Redesigning a nanobody against a Colwelliaceae protein

The target is a putative zinc-binding protein from Colwelliaceae, possibly just one domain of it. The site is a mostly helical surface with adjoining loops. Every structure here is computed, and every verdict on binding is a prediction from the modeled interface, not a measurement.

Target: MKNNKPLVFSCSGCSHLATMANDIALTLDSDGIAEMSCISWLMAASDEKIKAKCLGRKVILIEGCGDSCSQDCLIKAGVNIDAHFNISDLGFIARSASDGSLQENSIAMAHVYAELSRLGLSTT

Starting nanobody: QVQLVESGGGLVQPGGRLRLSCAASGFTSPPAYTQWYRQSPGTERELVAAILSGTDRTDYGDSVKGRFTISRDNAKTTVYLEMNSLKPEDTATYYCSAFKSLGQYWGRGTQVTVSS

Co-folded model of the target and the binder:
């Protein structure tokens, strides 16, 4: 398989938890651990294009809230999720996007990095 | 090999300023998420600033907001902490930290002392 780098999706909500999820996904992309892709692309793309993009690749999903709307989008598109993180599971309370916390972001980043390492997704 | 090296610490008077540098070496590419921590004896490390290079988003701890600025160079190999309007309570060892390759790395620290 030519590209085995994991795909990472983040949710597109308006809370600071969604902003944190997006920051983590962008960090994973910038570090070369995963390739970030968009839920909006997923919802617009043909089944053939989705299958081709996901073929042979692990899928990471990072969500900001407990509604799991992004998970539903992936499931409806026939995409299996290999690692699913919901930032709200860390006990953070949703606030506006402008109310981001340095400490919450750092805790969430460390959690995602540690869990991805445990799952063996650090090989690249 | 892989290492973060802080520099630029020293002794300054209250109201003064310093610029700390965190040089990253031995990494295959610059870390995307770099942080500055500080610690005084007998206290826990306090996260004072962070920069996410992929978005250039920055954030600061409440005690330093408006006085400290985190930034990086164009090559993304050095991250800076510009410290203005320094107070005695800013006295601490300052540590650089970065996330890379699903690990977290730390420098050895640089001492900042604010005293008349």
């Amino acid at each position: 398989m030519k590209n085995n780098k994991p795909l990472v999706f983040s949710c597109s909500g308006c809370s600071h938890l969604a902003t944190m999820a997006n920051d983590i996904a962008l960090t994973l992309d910038s570090d070369g651990i995963a390739e970030m892709s968009c839920i909006s692309w997923l919802m617009a793309a043909s089944d053939e294009k989705i299958k081709a993009k996901c073929l042979g690749r692990k899928v990471i999903l990072i969500e900001g809230c407990g509604d799991s709307c992004s998970q539903d989008c992936l499931i409806k598109a026939g995409v299996n999720i290999d690692a699913h993180f919901n930032i709200s599971d860390l006990g953070f309370i949703a606030r506006s996007a402008s109310d981001g916390s340095l400490q919450e972001n750092s805790i969430a980043m460390a959690h995602v990095y540690a869990e991805l390492s445990r799952l063996g997704l650090s090989t690249t | 090999q892989v290492q973060l090296v802080e520099s630029g610490g020293g002794l300054v008077q209250p109201g003064g300023r310093l610029r700390l540098s965190c040089a990253a070496s031995g990494f295959t590419s610059p870390p995307a998420y770099t942080q500055w921590y500080r610690q005084s004896p007998g206290t826990e490390r306090e996260l004072v600033a962070a920069i996410l290079s992929g978005t250039d988003r920055t954030d600061y701890g409440d005690s330093v907001k408006g006085r400290f600025t985190i930034s990086r160079d164009n090559a993304k190999t050095t991250v800076y902490l510009e410290m203005n309007s320094l107070k005695p309570e800013d006295t601490a060892t300052y540590y650089c930290s970065a996330f890379k390759s699903l690990g977290q790395y730390w420098g050895r620290g640089t001492q900042v002392t604010v005293s008349s």

Numbering runs sequentially along each chain, with no antibody scheme. Residues belong to the nanobody unless marked as the target's. Each mutant is compared with the parent sequence, meaning the best design so far.

Y33L+L52P+K100G replaces a tyrosine against target M109, a leucine against target D23 and a lysine salt-bridged to target D31. The mutant is predicted to bind much more weakly. It has no reliable docked arrangement, perhaps because all three CDRs are disturbed at once.

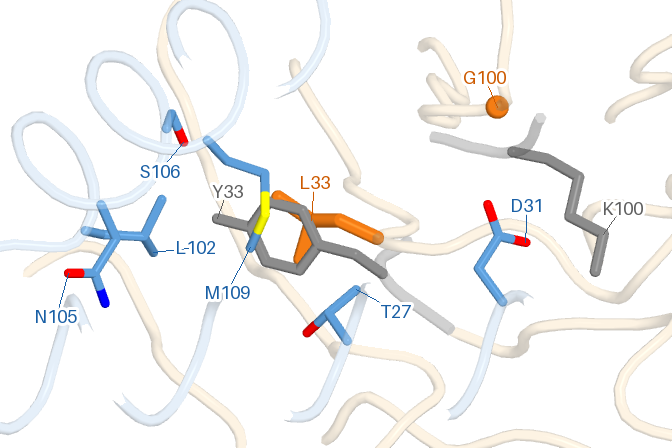
Y33L and K100G near target M109 and D31, with old side chains gray, new ones orange and target residues blue. Here and below, any dashes link polar atoms that lie close in one sampled model; the text follows the consensus of the predictions, so the two can differ.

P30L+K100F+S101A changes a proline without steady contacts, the same lysine, and a serine grazing target D31 and I33. Predicted binding is essentially unchanged, so the parent stays. F100 only brushes target Y113, while L30 and A101 hold no contacts, suggesting that the lysine's salt bridge is dispensable.

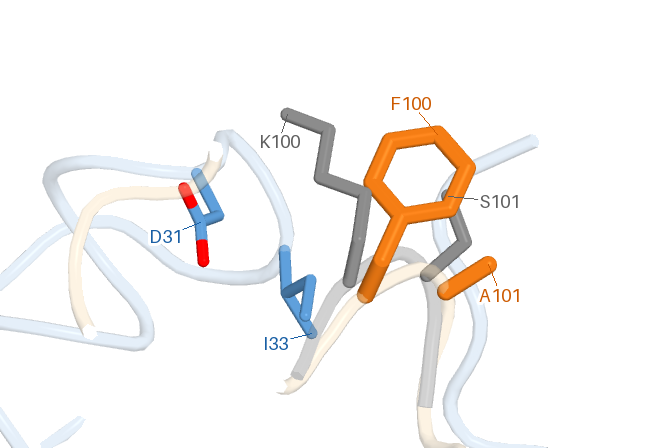
K100F and S101A beside target D31 and I33.

L52P+F99T+S101W alters the leucine on target D23, a phenylalanine lying across target M109, A110 and Y113, and that lightly engaged serine. This is predicted to impair binding severely. No dependable complex emerges; proline may distort CDR2, and threonine offers much less hydrophobic surface than the ring.

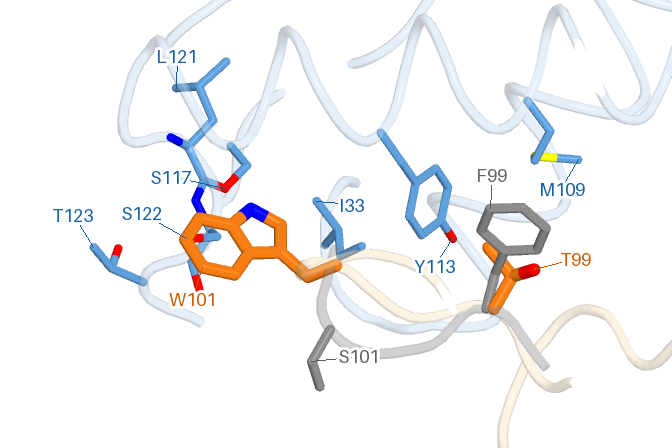
F99T and S101W, overlaid on the parent's pose, near target M109, Y113 and S122.

G54A+T55V+D56G is confined to CDR2, where G54 skims target S30, T55 rests on target L26 and D56 has no steady partner. The mutant is predicted to bind more tightly and becomes the parent. A54 and V55 both sit against target L26, while G56 remains unengaged. Small nonpolar groups plausibly suit that leucine, though the three edits share the credit.

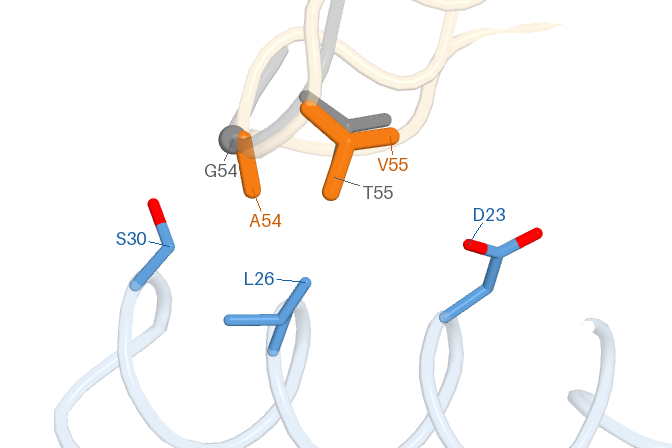
T55V and G54A with target D23, L26 and S30.

F99Y+S101R+Q104R edits the ring on target M109, A110 and Y113, a serine near target I33 and Y113, and a glutamine just reaching target A110. It is predicted to impair binding. Y99 keeps the ring's partners, R101 makes a backbone hydrogen bond with target D31, and R104 has no steady contact. These contacts don't explain the loss.

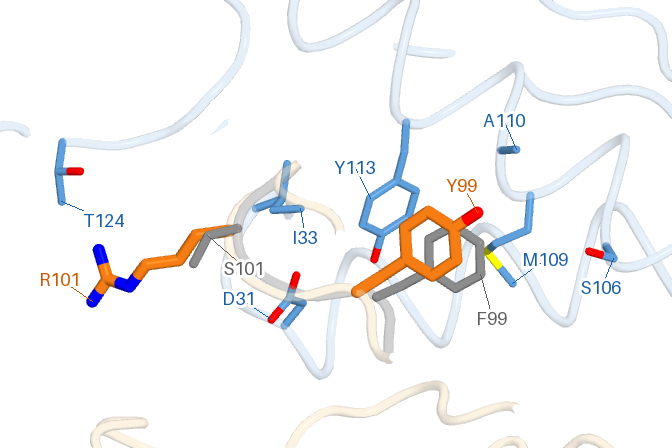
F99Y and S101R among target D31, M109, A110 and Y113.

Y33L+R57K+L102I swaps the tyrosine on target M109, an arginine salt-bridged to target D23, and a leucine nestled among target I33, Y113, L116, S117 and S122. Predicted binding falls sharply. The model finds no convincing placement. Lysine keeps the charge and isoleucine the size, so shape may matter, but the lost tyrosine could also be responsible.

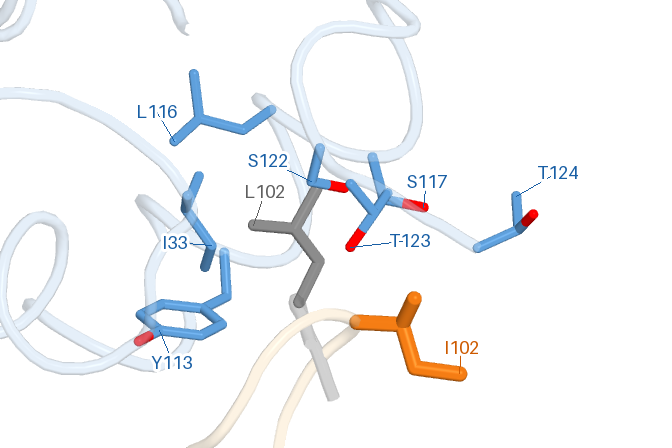
L102I with target I33, Y113, L116, S117 and S122.

T34M+L52N changes a threonine with no steady target contact and the leucine now lying against target D23 and T27. The pair is predicted to improve binding and is carried forward. N52 hydrogen-bonds to target T27, and V55 gains contact with target D23. An amide probably fits these polar neighbors better than leucine, although M34 could help indirectly without touching the target.

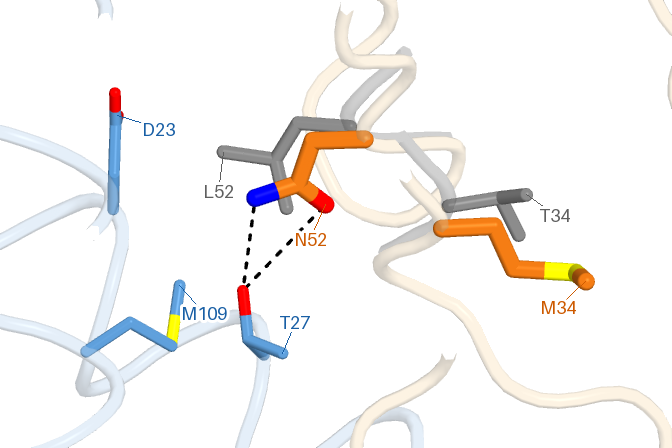
L52N and T34M with target D23, T27 and M109.

In A32E+Y33N+V55Y, the old alanine has a backbone hydrogen bond with target D31, the tyrosine meets target M109, and the valine covers target D23 and L26. Much weaker binding is predicted. E32 leans on target S30, N33 scarcely reaches target T27 and M109, and Y55 retains only target D23. S101 gains a backbone hydrogen bond with target D31, but Q35 loses its bond to target S106. Poorer hydrophobic packing is a likely cause.

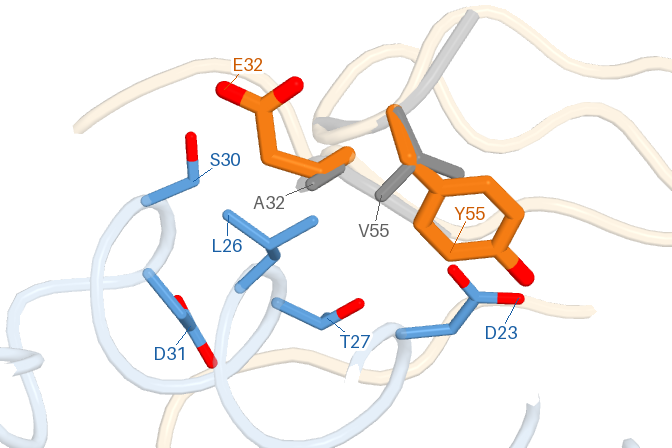
V55Y and A32E along target D23, L26, S30 and D31.

N52S+G103S replaces the asparagine bonded to target T27 and a glycine grazing target Y113. The mutant is predicted to bind far more weakly. S52 hardly reaches target T27, S103 still only grazes, and framework Y37 loses a hydrogen bond to target S106. Serine may be too short at 52, or CDR3 may need glycine's flexibility.

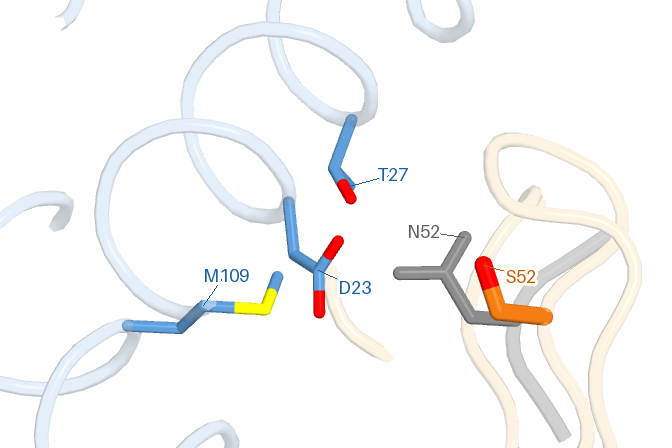
N52S near target D23 and T27.

A32P+V55G takes out the alanine whose backbone bond involves target D31 and the valine on target D23 and L26. The predicted cost to binding is large. P32 presses against target T27, S30 and D31 without that bond, and G55 holds nothing. The N52 hydrogen bond and the packing of K100 on target D31 also vanish, suggesting a wider loosening along this helix.

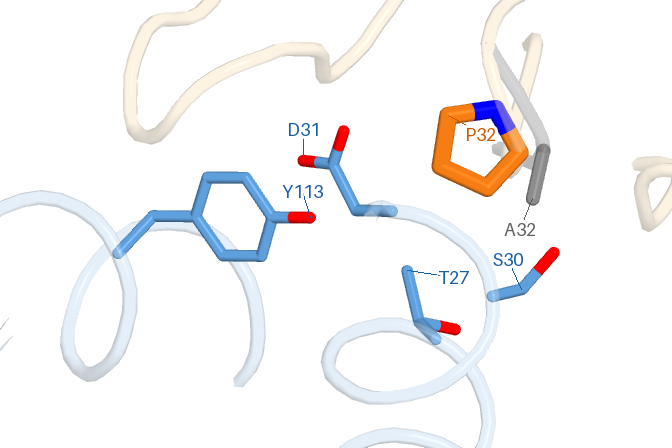
A32P beside target T27, S30 and D31.

N52D+A54V+V55G changes the asparagine and alanine that now both meet target T27, plus the valine on target D23 and L26. It is predicted to impair binding greatly. No trustworthy pose results. Aspartate could be repelled by target D23, and glycine again removes the valine's packing surface.

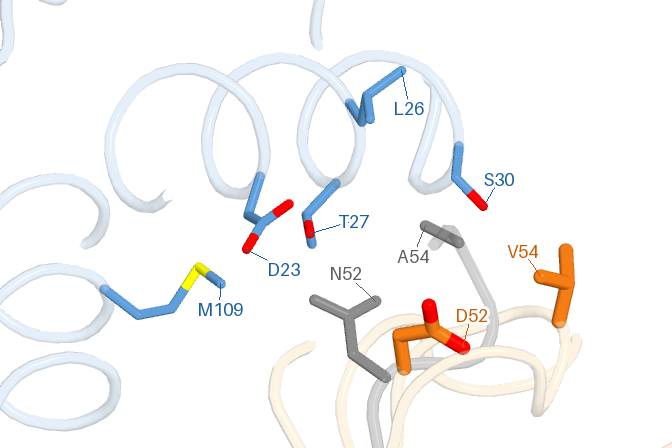
N52D and A54V near target D23, L26 and T27.

D59Q+S101E replaces an aspartate against target L102 and the serine brushing target I33. This mutant is predicted to bind more tightly and takes over as parent. Q59 keeps its neighbor and adds a hydrogen bond to target N105. E101 lies against target S122 and T123, making a backbone hydrogen bond with the former. These additions apparently outweigh the loss of the K100 salt bridge.

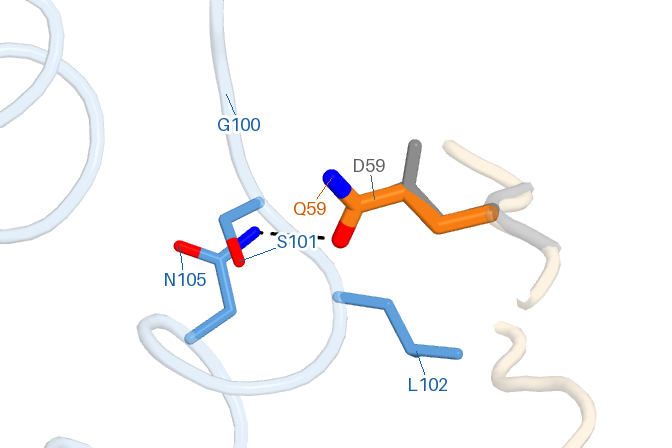
D59Q with target L102 and N105.

S29R+A32T edits a serine just touching target D31 and the alanine linked to it by a backbone hydrogen bond. Binding is predicted to stay about the same, and the parent is retained. R29 bonds to the backbone of target D29 and S30, T32 to target S30 and D31, and K100 to the backbone of target D31. A54 shifts from target T27 to L26. R29 also approaches the positive target K5, which may offset the gains.

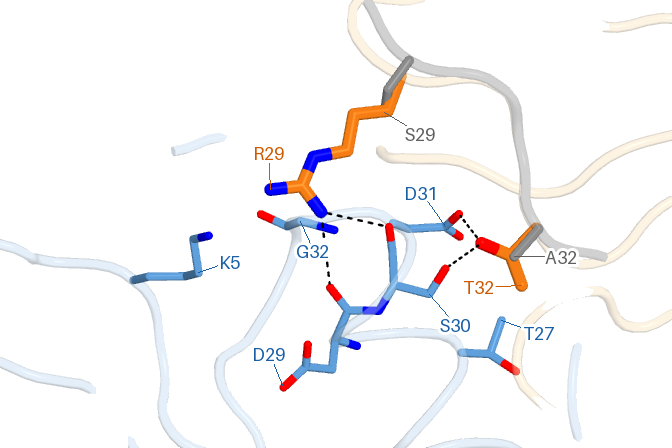
A32T and S29R among target K5, D29, S30 and D31.

Y33I+F99S replaces both aromatics on target M109, with F99 also covering target A110 and Y113. The mutant is predicted to bind much more weakly. I33 touches target T27 and M109, but S99 keeps only target Y113. Q35 and Y37 both lose their bonds to target S106, and gains elsewhere, including an R57 salt bridge to target D99, don't compensate. The rings probably help seat the nanobody on this helix.

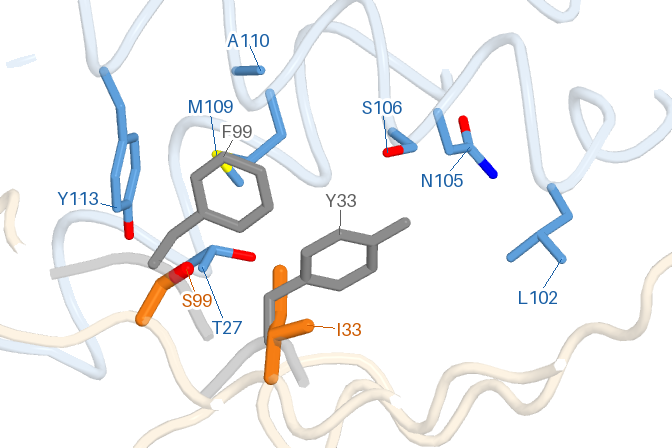
F99S and Y33I facing target S106, M109, A110 and Y113.

Y33P+F99V changes the same two rings around target M109. Again the edits are predicted to impair binding heavily. P33 meets target T27 and V99 target Y113, leaving neither on the methionine, and the Y37 hydrogen bond goes. Hydrophobic character seems insufficient without reach.

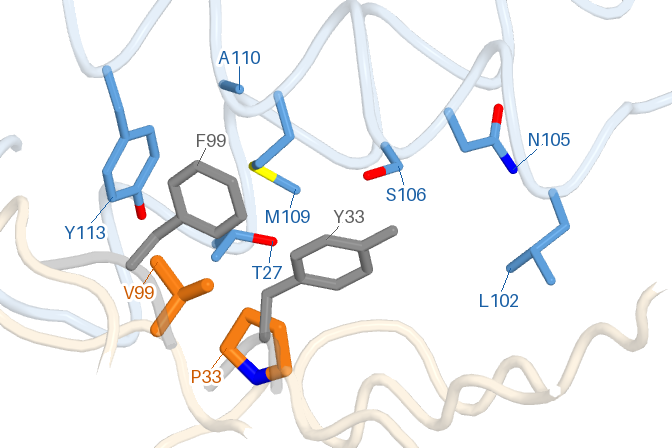
F99V and Y33P facing target T27, M109 and Y113.

S29D+Y33L alters the serine skimming target D31 and the tyrosine on target M109. Far weaker binding is predicted. D29 has no steady partner, while L33 still touches target M109. K100 regains its salt bridge and L102 packs against target I33 and Y113, but E101 loses target S122 and A54 loses target T27. Leucine may seat the interface differently, or the new acid may be unwelcome near target D31.

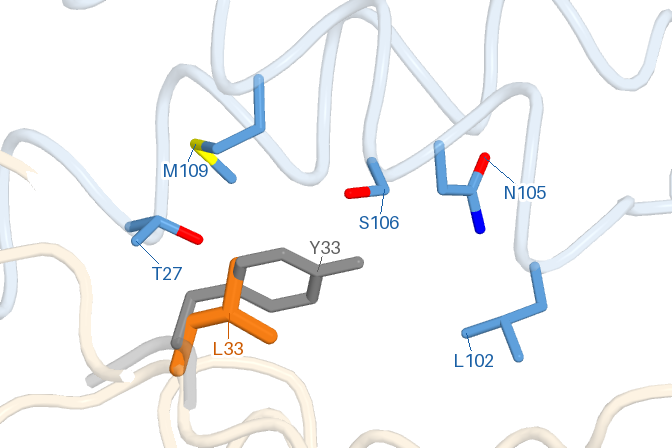
Y33L with target T27, S106 and M109.

The best design overall carries T34M+L52N+A54's original change G54A+T55V+D56G+D59Q+S101E. It is predicted to bind far more tightly than the starting nanobody, with a confidently modeled interface.

Final nanobody: QVQLVESGGGLVQPGGRLRLSCAASGFTSPPAYMQWYRQSPGTERELVAAINSAVGRTQYGDSVKGRFTISRDNAKTTVYLEMNSLKPEDTATYYCSAFKELGQYWGRGTQVTVSS

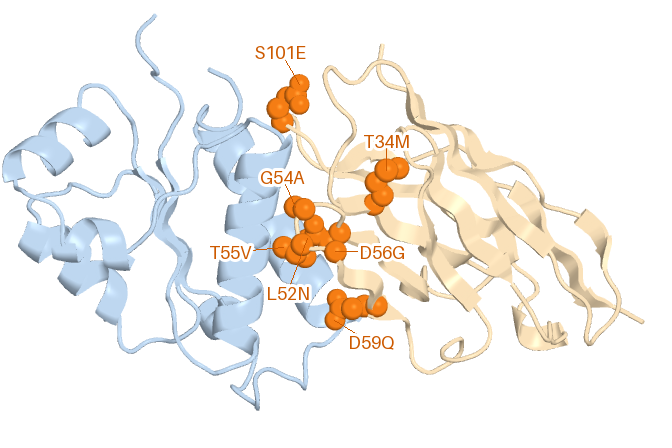
The whole final complex, with the target pale blue, the nanobody pale orange and side chains that differ from the start as orange spheres.

For this target, the predictions favor keeping Y33 and F99 against target M109, with F99 also covering target A110 and Y113, and Q35 and Y37 hydrogen-bonding to target S106. Along the helix bearing target D23, L26 and T27, they favor a neutral amide at 52, small nonpolar side chains at 54 and 55, and the R57 salt bridge. Framework L47 and Q59 cover target L102, Q59 bonds to target N105, and E101 reaches target S122 and T123. Extra hydrogen bonds or a salt bridge around target D31 appear to add little.

The predictions disfavor shrinking either aromatic, proline, serine or aspartate at 52, and glycine or tyrosine at 55. Since every edit came with others, these are patterns across mutants, and no single substitution's effect is isolated.